Changing a minibinder's interface with riboflavin kinase

The starting design was a 92-residue helical minibinder that lay against riboflavin kinase from Neosartorya fischeri mainly through its third helix.

Target: MRPDGPRDPVAGPDSGPEPPYPVRLSGPVIKGFGRGSKELGIPTANIPAEGLAEYPDLQVGVYYGVVALDPAKFQYQEDQGEGSTSSTGGAGAGAGAAILPAVLSIGYNPFYKNKTKSIEIHIMPPLSSPSPTAEGAGEVKFHKLPDFYGTQLKLLILGYIRPEYDYVSLEALIEDIRVDCEVARKSLQRPAYACYIDGDEKECSDAVREQRRWLVNF

Starting design: MTLEEEMIKLLKRLMSEMIDYVRKVDNDKDMIKKIKEEKEIAEEIIKRVMEENKDNDDLEEVRKKALRVISYYLSRLMRMHFFKNWWRKLNQ

Structure prediction before any mutation:
């Protein structure tokens, strides 16, 4: 059951991800609910779960990480200047691809007789964006994510936030969703994690540079 | 088809229609209210199906599975709503 009391403001070690993290997963964005129509304005992506077979000890639960979408299909609608990249700020941009923070769930899909895992990814706005409770925008706005169904998505899972709970109230559920997002943001803003999204590659370790290269290689 | 499979198929159809509502509604209070209403409808469907099949030996396991399906859908719908609202606030 959901524990009482305050939640930790960050998840995982301050020195950076430790095994099994980073976890590399990728695949085409598939529908998660059985609807055929593309979702407009909902930043949720499901990808095939076959890659989880390489990580049998990875528990069901709520995680944070970073994602990239195939840049050949999209340009993000920030004030583009010289393309989709930011030389500073929270939104990372590699050569040709925007890297965005994400909260994701790994769970069991209850619709199948055999326990089949699912990967549901909620794409967050750039870290430089106001938090969901902040008043007003002090940043360049994202007008909307492009439609990404059927396109390739790459994901690095960087840390575990919490298990799934059985909720007795929707108020407790939405509060935990809000806290999950705060934990993800704060966790990714730590120096050893921020290198995965943005920051000067000259300041990043070779291991992080290799992960960033994989993440944006479509 | 087994009773469990038919129950889950019915609940999946009911809950999947909520995605259209998530797209259309920005207000947290309205979304929570709508999800509570849909939860009650799903629970009534479960109750009715249990009553219609009262002689089935697996009835409690079917009920438990159906409740897990509802919980799964509600959690996903709330997450979809929360993140959709976050992006939409940035566009205002």
């Amino acid at each position: 059951m959901r524990p009482d009391g305050p939640r930790d403001p960050v998840a995982g070690p301050d020195s950076g991800p430790e095994p099994p993290y980073p976890v590399r997963l990728s695949g085409p964005v598939i529908k998660g609910f059985g609807r055929g129509s593309k979702e407009l304005g909902i930043p949720t992506a499901n990808i095939p779960a076959e890659g989880l077979a390489e990580y049998p000890d990875l528990q069901v639960g709520v995680y944070y990480g970073v994602v990239a979408l195939d840049p050949a299909k999209f340009q993000y609608q920030e004030d583009q200047g010289e393309g989709s990249t930011s030389s500073t700020g929270g939104a990372g941009a590699g050569a040709g691809a925007a890297i965005l923070p994400a909260v994701l769930s790994i769970g069991y899909n209850p619709f199948y007789k055999n326990k089949t895992k699912s990967i549901e990814i909620h794409i967050m706005p750039p870290l430089s964006s106001p938090s969901p409770t902040a008043e007003g925008a002090g940043e360049v706005k994202f007008h909307k994510l492009p439609d990404f169904y059927g396109t390739q998505l790459k994901l690095l899972i960087l840390g575990y936030i919490r298990p799934e709970y059985d909720y007795v109230s929707l108020e407790a559920l939405i509060e935990d969703i809000r806290v999950d997002c705060e934990v993800a943001r704060k966790s990714l803003q730590r120096p050893a994690y921020a290198c995965y999204i943005d920051g000067d590659e000259k300041e990043c370790s070779d291991a992080v540079r290799e992960q960033r290269r994989w993440l944006v290689n479509f | 088809m087994t009773l469990e499979e038919e129950m889950i198929k019915l609940l999946k159809r009911l809950m999947s229609e909520m995605i259209d509502y998530v797209r259309k509604v920005d207000n947290d209070k309205d979304m929570i209210k709508k999800i509570k209403e849909e939860k009650e409808i799903a629970e009534e469907i479960i109750k009715r199906v249990m009553e219609e099949n009262k002689d089935n030996d697996d009835l409690e396991e079917v009920r438990k599975k159906a409740l897990r399906v509802i919980s799964y859908y509600l959690s996903r719908l709330m997450r979809m709503h929360f993140f959709k609202n976050w992006w939409r606030k940035l566009n205002q």

Along that helix, binder V69, Y72 and Y73 met a patch formed by target loop residues F33, P110 and F111. Binder R76 and R79 formed salt bridges with target E120 and E164, respectively. Toward the C-terminus, binder F82, F83, W86 and W87 covered a largely nonpolar surface including target M124, P125, I177 and C181. Helices 1 and 2 added contacts with target I42, F111 and L170.

All structures and outcomes here were computed rather than measured, with each effect judged by comparing predicted interfaces. Every change was made to the best binder so far, called the baseline.

1. W86->Q was predicted to improve binding and became the baseline. Near the end of helix 3, the tryptophan had spread over target M124, P125, S131, P132, C181 and R185 and hydrogen-bonded to the P130 backbone. Glutamine kept only target P125 and C181, while binder W87 gained target L100 and binder R79 hydrogen-bonded to target S105. A smaller, polar side chain may have let its neighbors settle better, though the lost contacts alone would not suggest a gain.

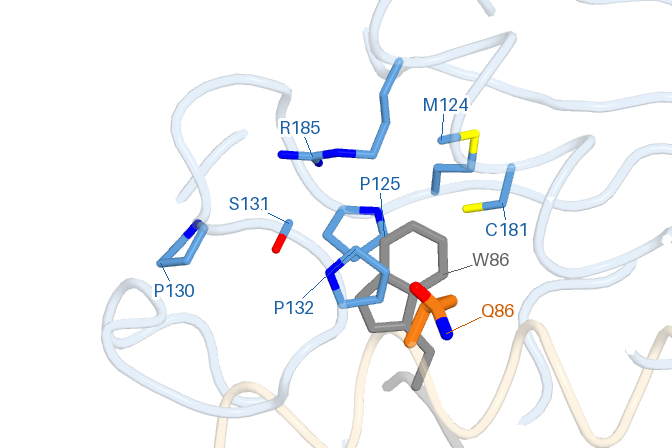
W86->Q, with the old side chain in gray, the new one in orange, and target residues including M124, P125, P132 and C181 in blue. These views use one predicted model apiece and draw its polar contacts as dashes; the text follows the consensus of the predictions, so the two can differ.

2. F82->M ranked lower than the baseline and was dropped. The phenylalanine had rested against I177, R178 and C181 on a target helix. Methionine reached target I174 but lost C181, suggesting that a flexible chain covered this surface less well than a broad ring.

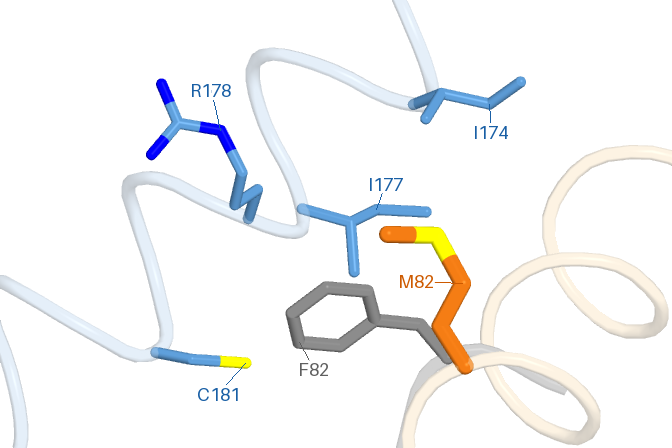
F82->M beside target I174, I177, R178 and C181.

3. R79->N ranked about the same, so the baseline stayed. Asparagine still touched target H122 and I177 but gave up the E164 salt bridge and the S105 hydrogen bond. It also removed a positive charge from beside target R162, which may have offset those losses.

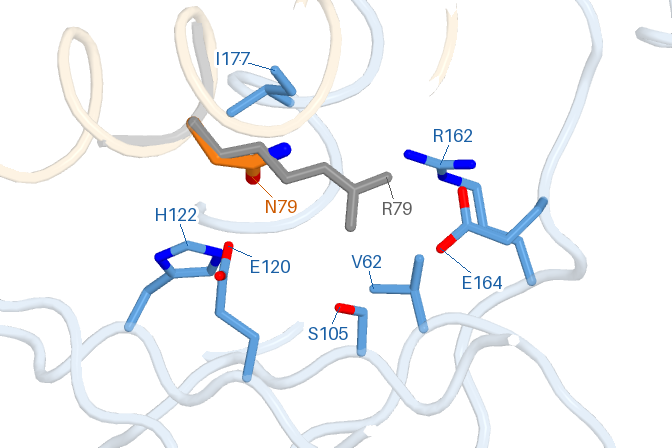
R79->N among target S105, H122, R162, E164 and I177.

4. K65->W left predicted binding essentially unchanged and was not kept. The lysine, early in helix 3, had only grazed target P110 and Y112. Tryptophan hydrogen-bonded to the target's P110 backbone and leaned on K113, but binder K12 lost target F111. The added contact at this edge brought no net benefit.

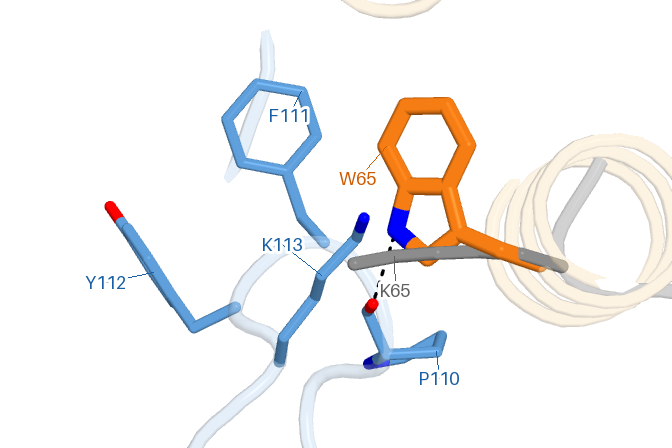
K65->W next to target P110, F111, Y112 and K113.

5. F82->W ranked level with the baseline, and phenylalanine stayed. The larger ring preserved contact with target I177, R178 and C181 and added I174. Taken with the methionine result, this suggested that an aromatic face reaching target C181 mattered more than extra reach toward I174.

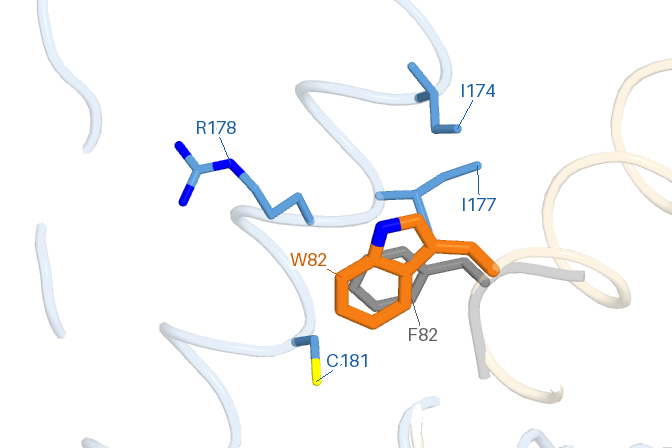
F82->W against target I174, I177, R178 and C181.

6. W87->H made little difference to the ranking and was set aside. Both rings touched target P43, M124 and P125 and hydrogen-bonded to the I123 backbone. Histidine lost target L100, P126 and F142 but gained L145 and a hydrogen bond to Y76. Keeping the backbone bond and adding a polar partner may have compensated for its smaller surface.

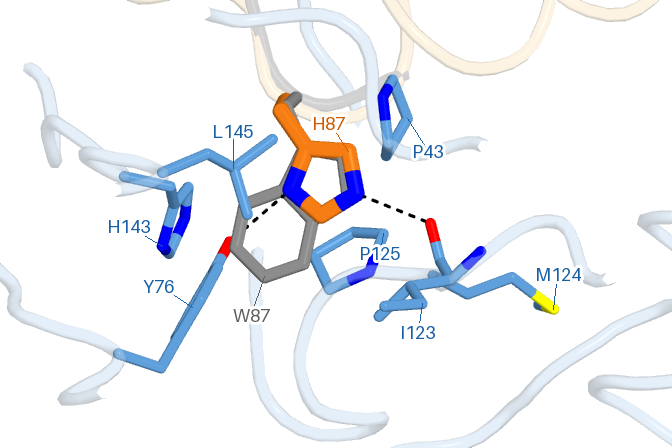
W87->H with target P43, Y76, I123, M124, P125 and L145.

7. With Y72->Q, the design was predicted to bind about as well as the baseline, which was retained. Glutamine maintained the tyrosine's contact with target P110 and added a hydrogen bond to the Y108 backbone. In this pose, the site apparently did not require a ring.

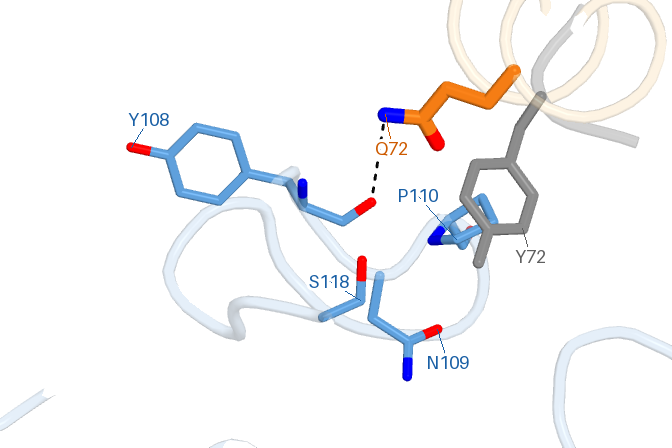
Y72->Q near target Y108, N109, P110 and S118.

8. V69->M had no clear effect on rank and was not carried forward. Valine had touched target P110, and the longer methionine extended to F111 as well. Binder I8 lost its own contact with target F111, so the change may simply have traded one nonpolar contact for another.

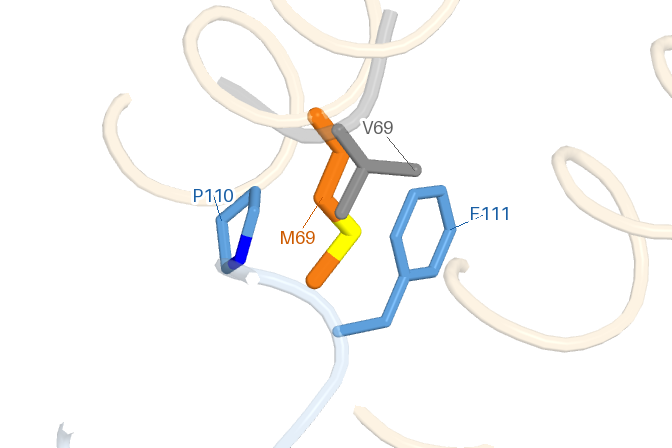
V69->M beside target P110 and F111.

9. K89->E was neutral for predicted binding, and lysine stayed. Close to the binder's C-terminus, it had only brushed target P132, and glutamate found no lasting partner. Tolerance of a charge reversal was consistent with a position largely outside the interface.

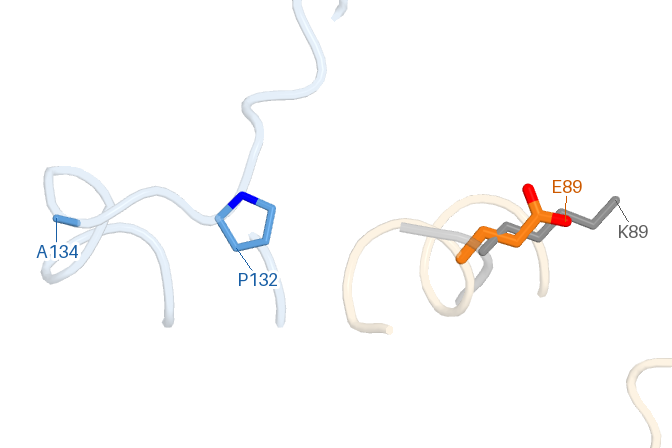
K89->E with target P132 and A134.

10. M15->F and Y73->F together ranked higher, and both entered the baseline. Position 15, in helix 1, only skimmed target F33 before and after. At position 73, phenylalanine kept target F33 and added F111, which binder Y72 now touched too. Removing the hydroxyl plausibly suited this aromatic patch, but neither change was tested alone, so the credit belonged to the pair.

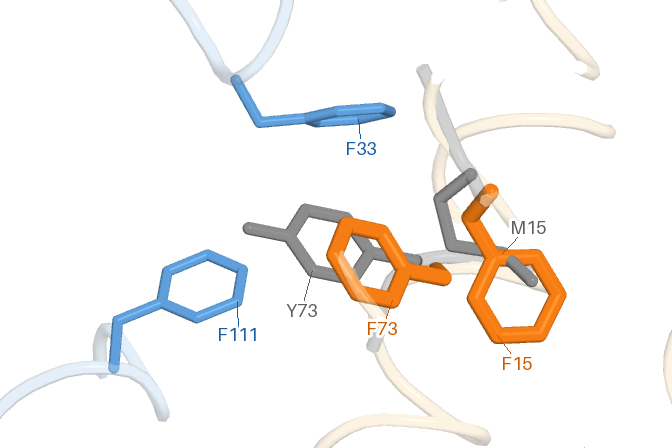
M15->F and Y73->F with target F33 and F111.

11. I19->A ranked alongside the new baseline and was not adopted. Alanine touched the same target residues as isoleucine, K38 and E39. A large hydrophobic side chain on helix 1 seemed to offer little against these charged neighbors, although a new salt bridge from binder E17 to target K38 could have masked a loss.

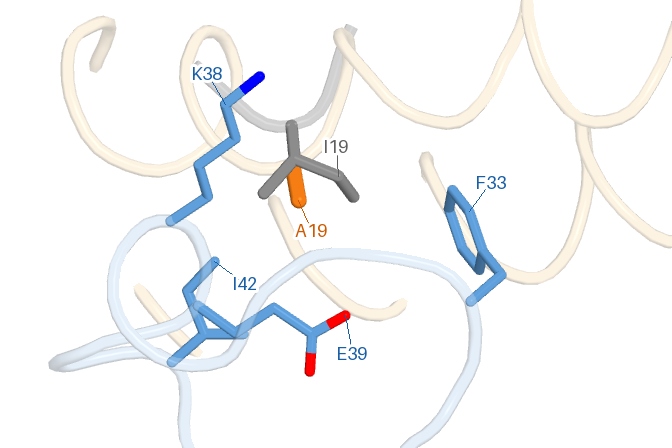
I19->A near target F33, K38, E39 and I42.

12. The S75->V design was predicted to bind better and became the baseline. Serine, midway along helix 3, had scarcely reached target L173, whereas valine nestled against both Y167 and L173. The binder also shifted: its L14, M18 and Y21 met target V168, L170 and I174, respectively, while its I8 and K12 left target F111. Valine's methyl groups probably suited this hydrophobic spot better than a hydroxyl did and favored the new placement of helix 1.

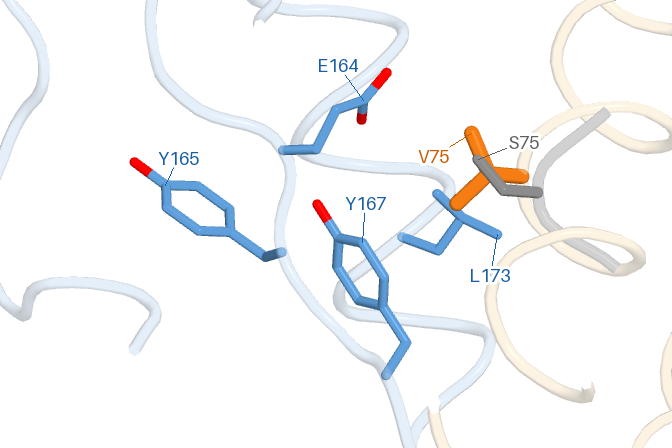
S75->V among target E164, Y165, Y167 and L173.

13. R79->Y produced no real change in rank, so arginine remained. Tyrosine kept target H122 and I177, added V103 and hydrogen-bonded to D180. Those gains, with relief from the like charge of target R162, may have balanced the lost salt bridge to target E164.

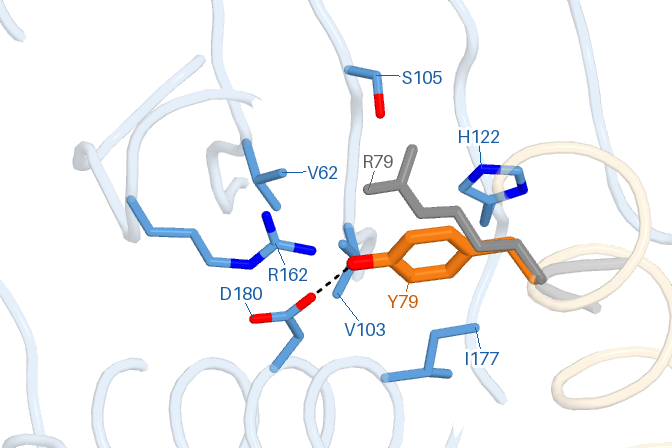
R79->Y with target V103, H122, R162, I177 and D180.

14. K64->E combined with V75->T was predicted to impair binding, and neither was kept. Position 64 had no stable target contact in either form. Threonine lost target Y167 and only grazed L173, and the pose moved, separating binder L14, M18 and Y21 from their partners. Threonine resembles valine in shape but replaces a methyl with a hydroxyl, making polarity the likelier cause, though an effect of the charge reversal could not be excluded.

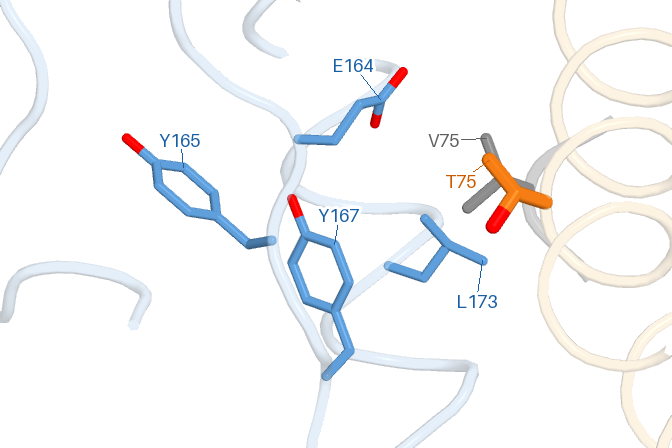
V75->T among target E164, Y165, Y167 and L173.

15. M18->L with V75->S ranked far worse, and the baseline held. Leucine lost the methionine's contact with target L170, while serine lost target Y167 and made only glancing contact with E164, L173 and I177. The binder shifted, returning its I8 and K12 to target F111. Weakening neighboring hydrophobic contacts together could explain the large drop, but the share due to each change was unresolved.

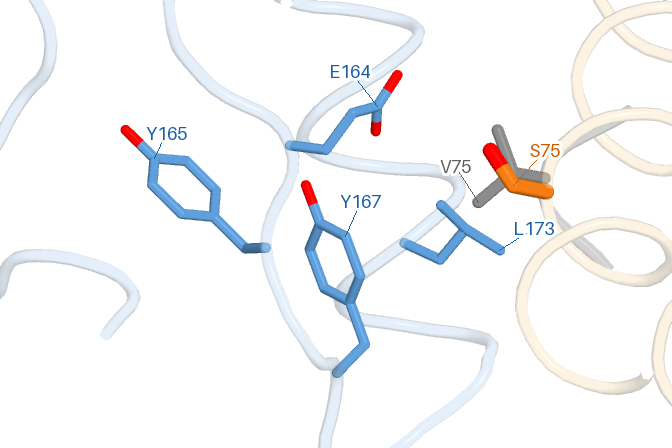
V75->S among target E164, Y165, Y167 and L173.

16. R79->S ranked worse and was discarded. Serine kept target H122 but lost I177 and the E164 salt bridge, and a shift in pose took helix 1 off target V168, L170 and I174. Asparagine and tyrosine had both lost that bridge without penalty while still touching target I177. Insufficient reach was therefore a more plausible cause than lost charge, though asparagine was tested on an earlier baseline.

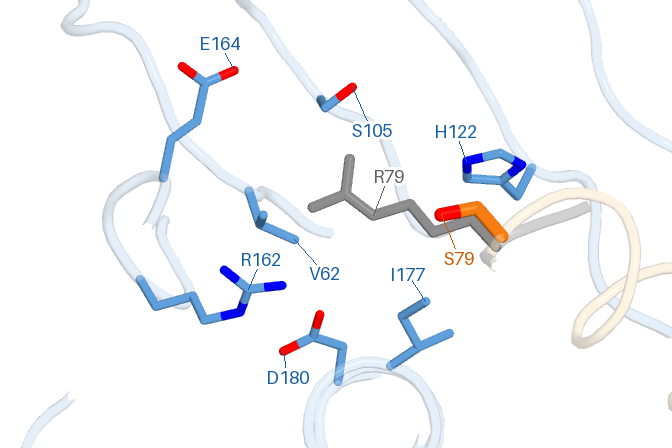
R79->S with target H122, R162, E164 and I177.

17. M80->G left the ranking about where it was and was not taken up. Methionine had lain against target I42 and T44, whereas glycine made only faint contact with target L40, T44 and H122. New hydrogen bonds from binder K34 to the backbone of target E39 and L40 may have compensated, even though glycine usually destabilizes a helix.

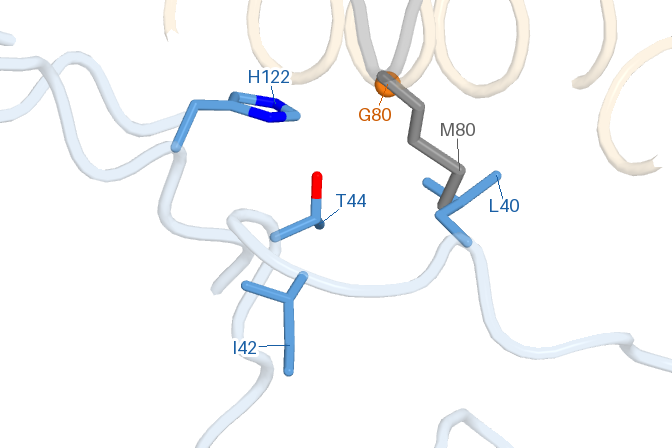
M80->G near target L40, I42, T44 and H122.

The best overall was design 12, carrying M15->F, Y73->F, S75->V and W86->Q. It ranked far higher than the start, and its interface was predicted with confidence.

Final design: MTLEEEMIKLLKRLFSEMIDYVRKVDNDKDMIKKIKEEKEIAEEIIKRVMEENKDNDDLEEVRKKALRVISYFLVRLMRMHFFKNQWRKLNQ

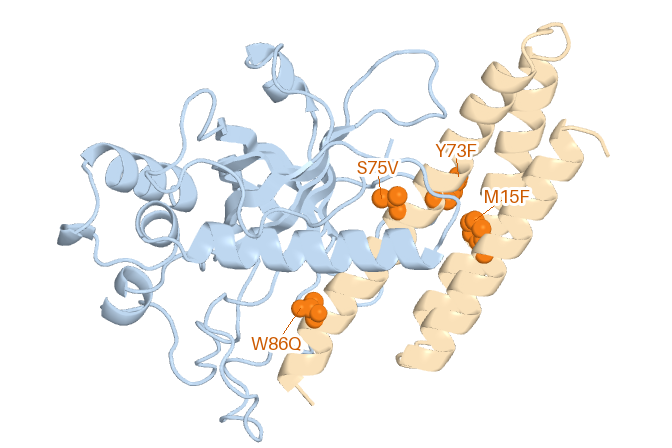
The whole final complex, with the target in pale blue, the binder in pale orange, and side chains that differ from the start as orange spheres.

For this target, the predictions favored an interface carried by helix 3, with a nonpolar side chain such as valine at binder position 75 against target Y167 and L173. In that pose, binder L14, M18 and Y21 covered target V168, L170 and I174. Phenylalanines at binder positions 15 and 73, near target F33, were favored as a pair, and glutamine was preferred to tryptophan at 86.

Binder position 82 did best with an aromatic ring spanning target I177, R178 and C181. Position 79 accepted arginine, asparagine or tyrosine, all of which reached target H122 and I177, and position 87 accepted tryptophan or histidine, both hydrogen-bonded to the target's I123 backbone. Binder R76, paired with target E120, and binder F83, against target V103, H122 and M124, were in the starting and final interfaces but were never varied.

Extra bulk at binder positions 65 and 69 and a charge reversal at 89 brought no predicted gain. The predictions argued against methionine at 82, serine at 79 and serine at 75, and, less certainly because they came in paired changes, against threonine at 75 and leucine at 18.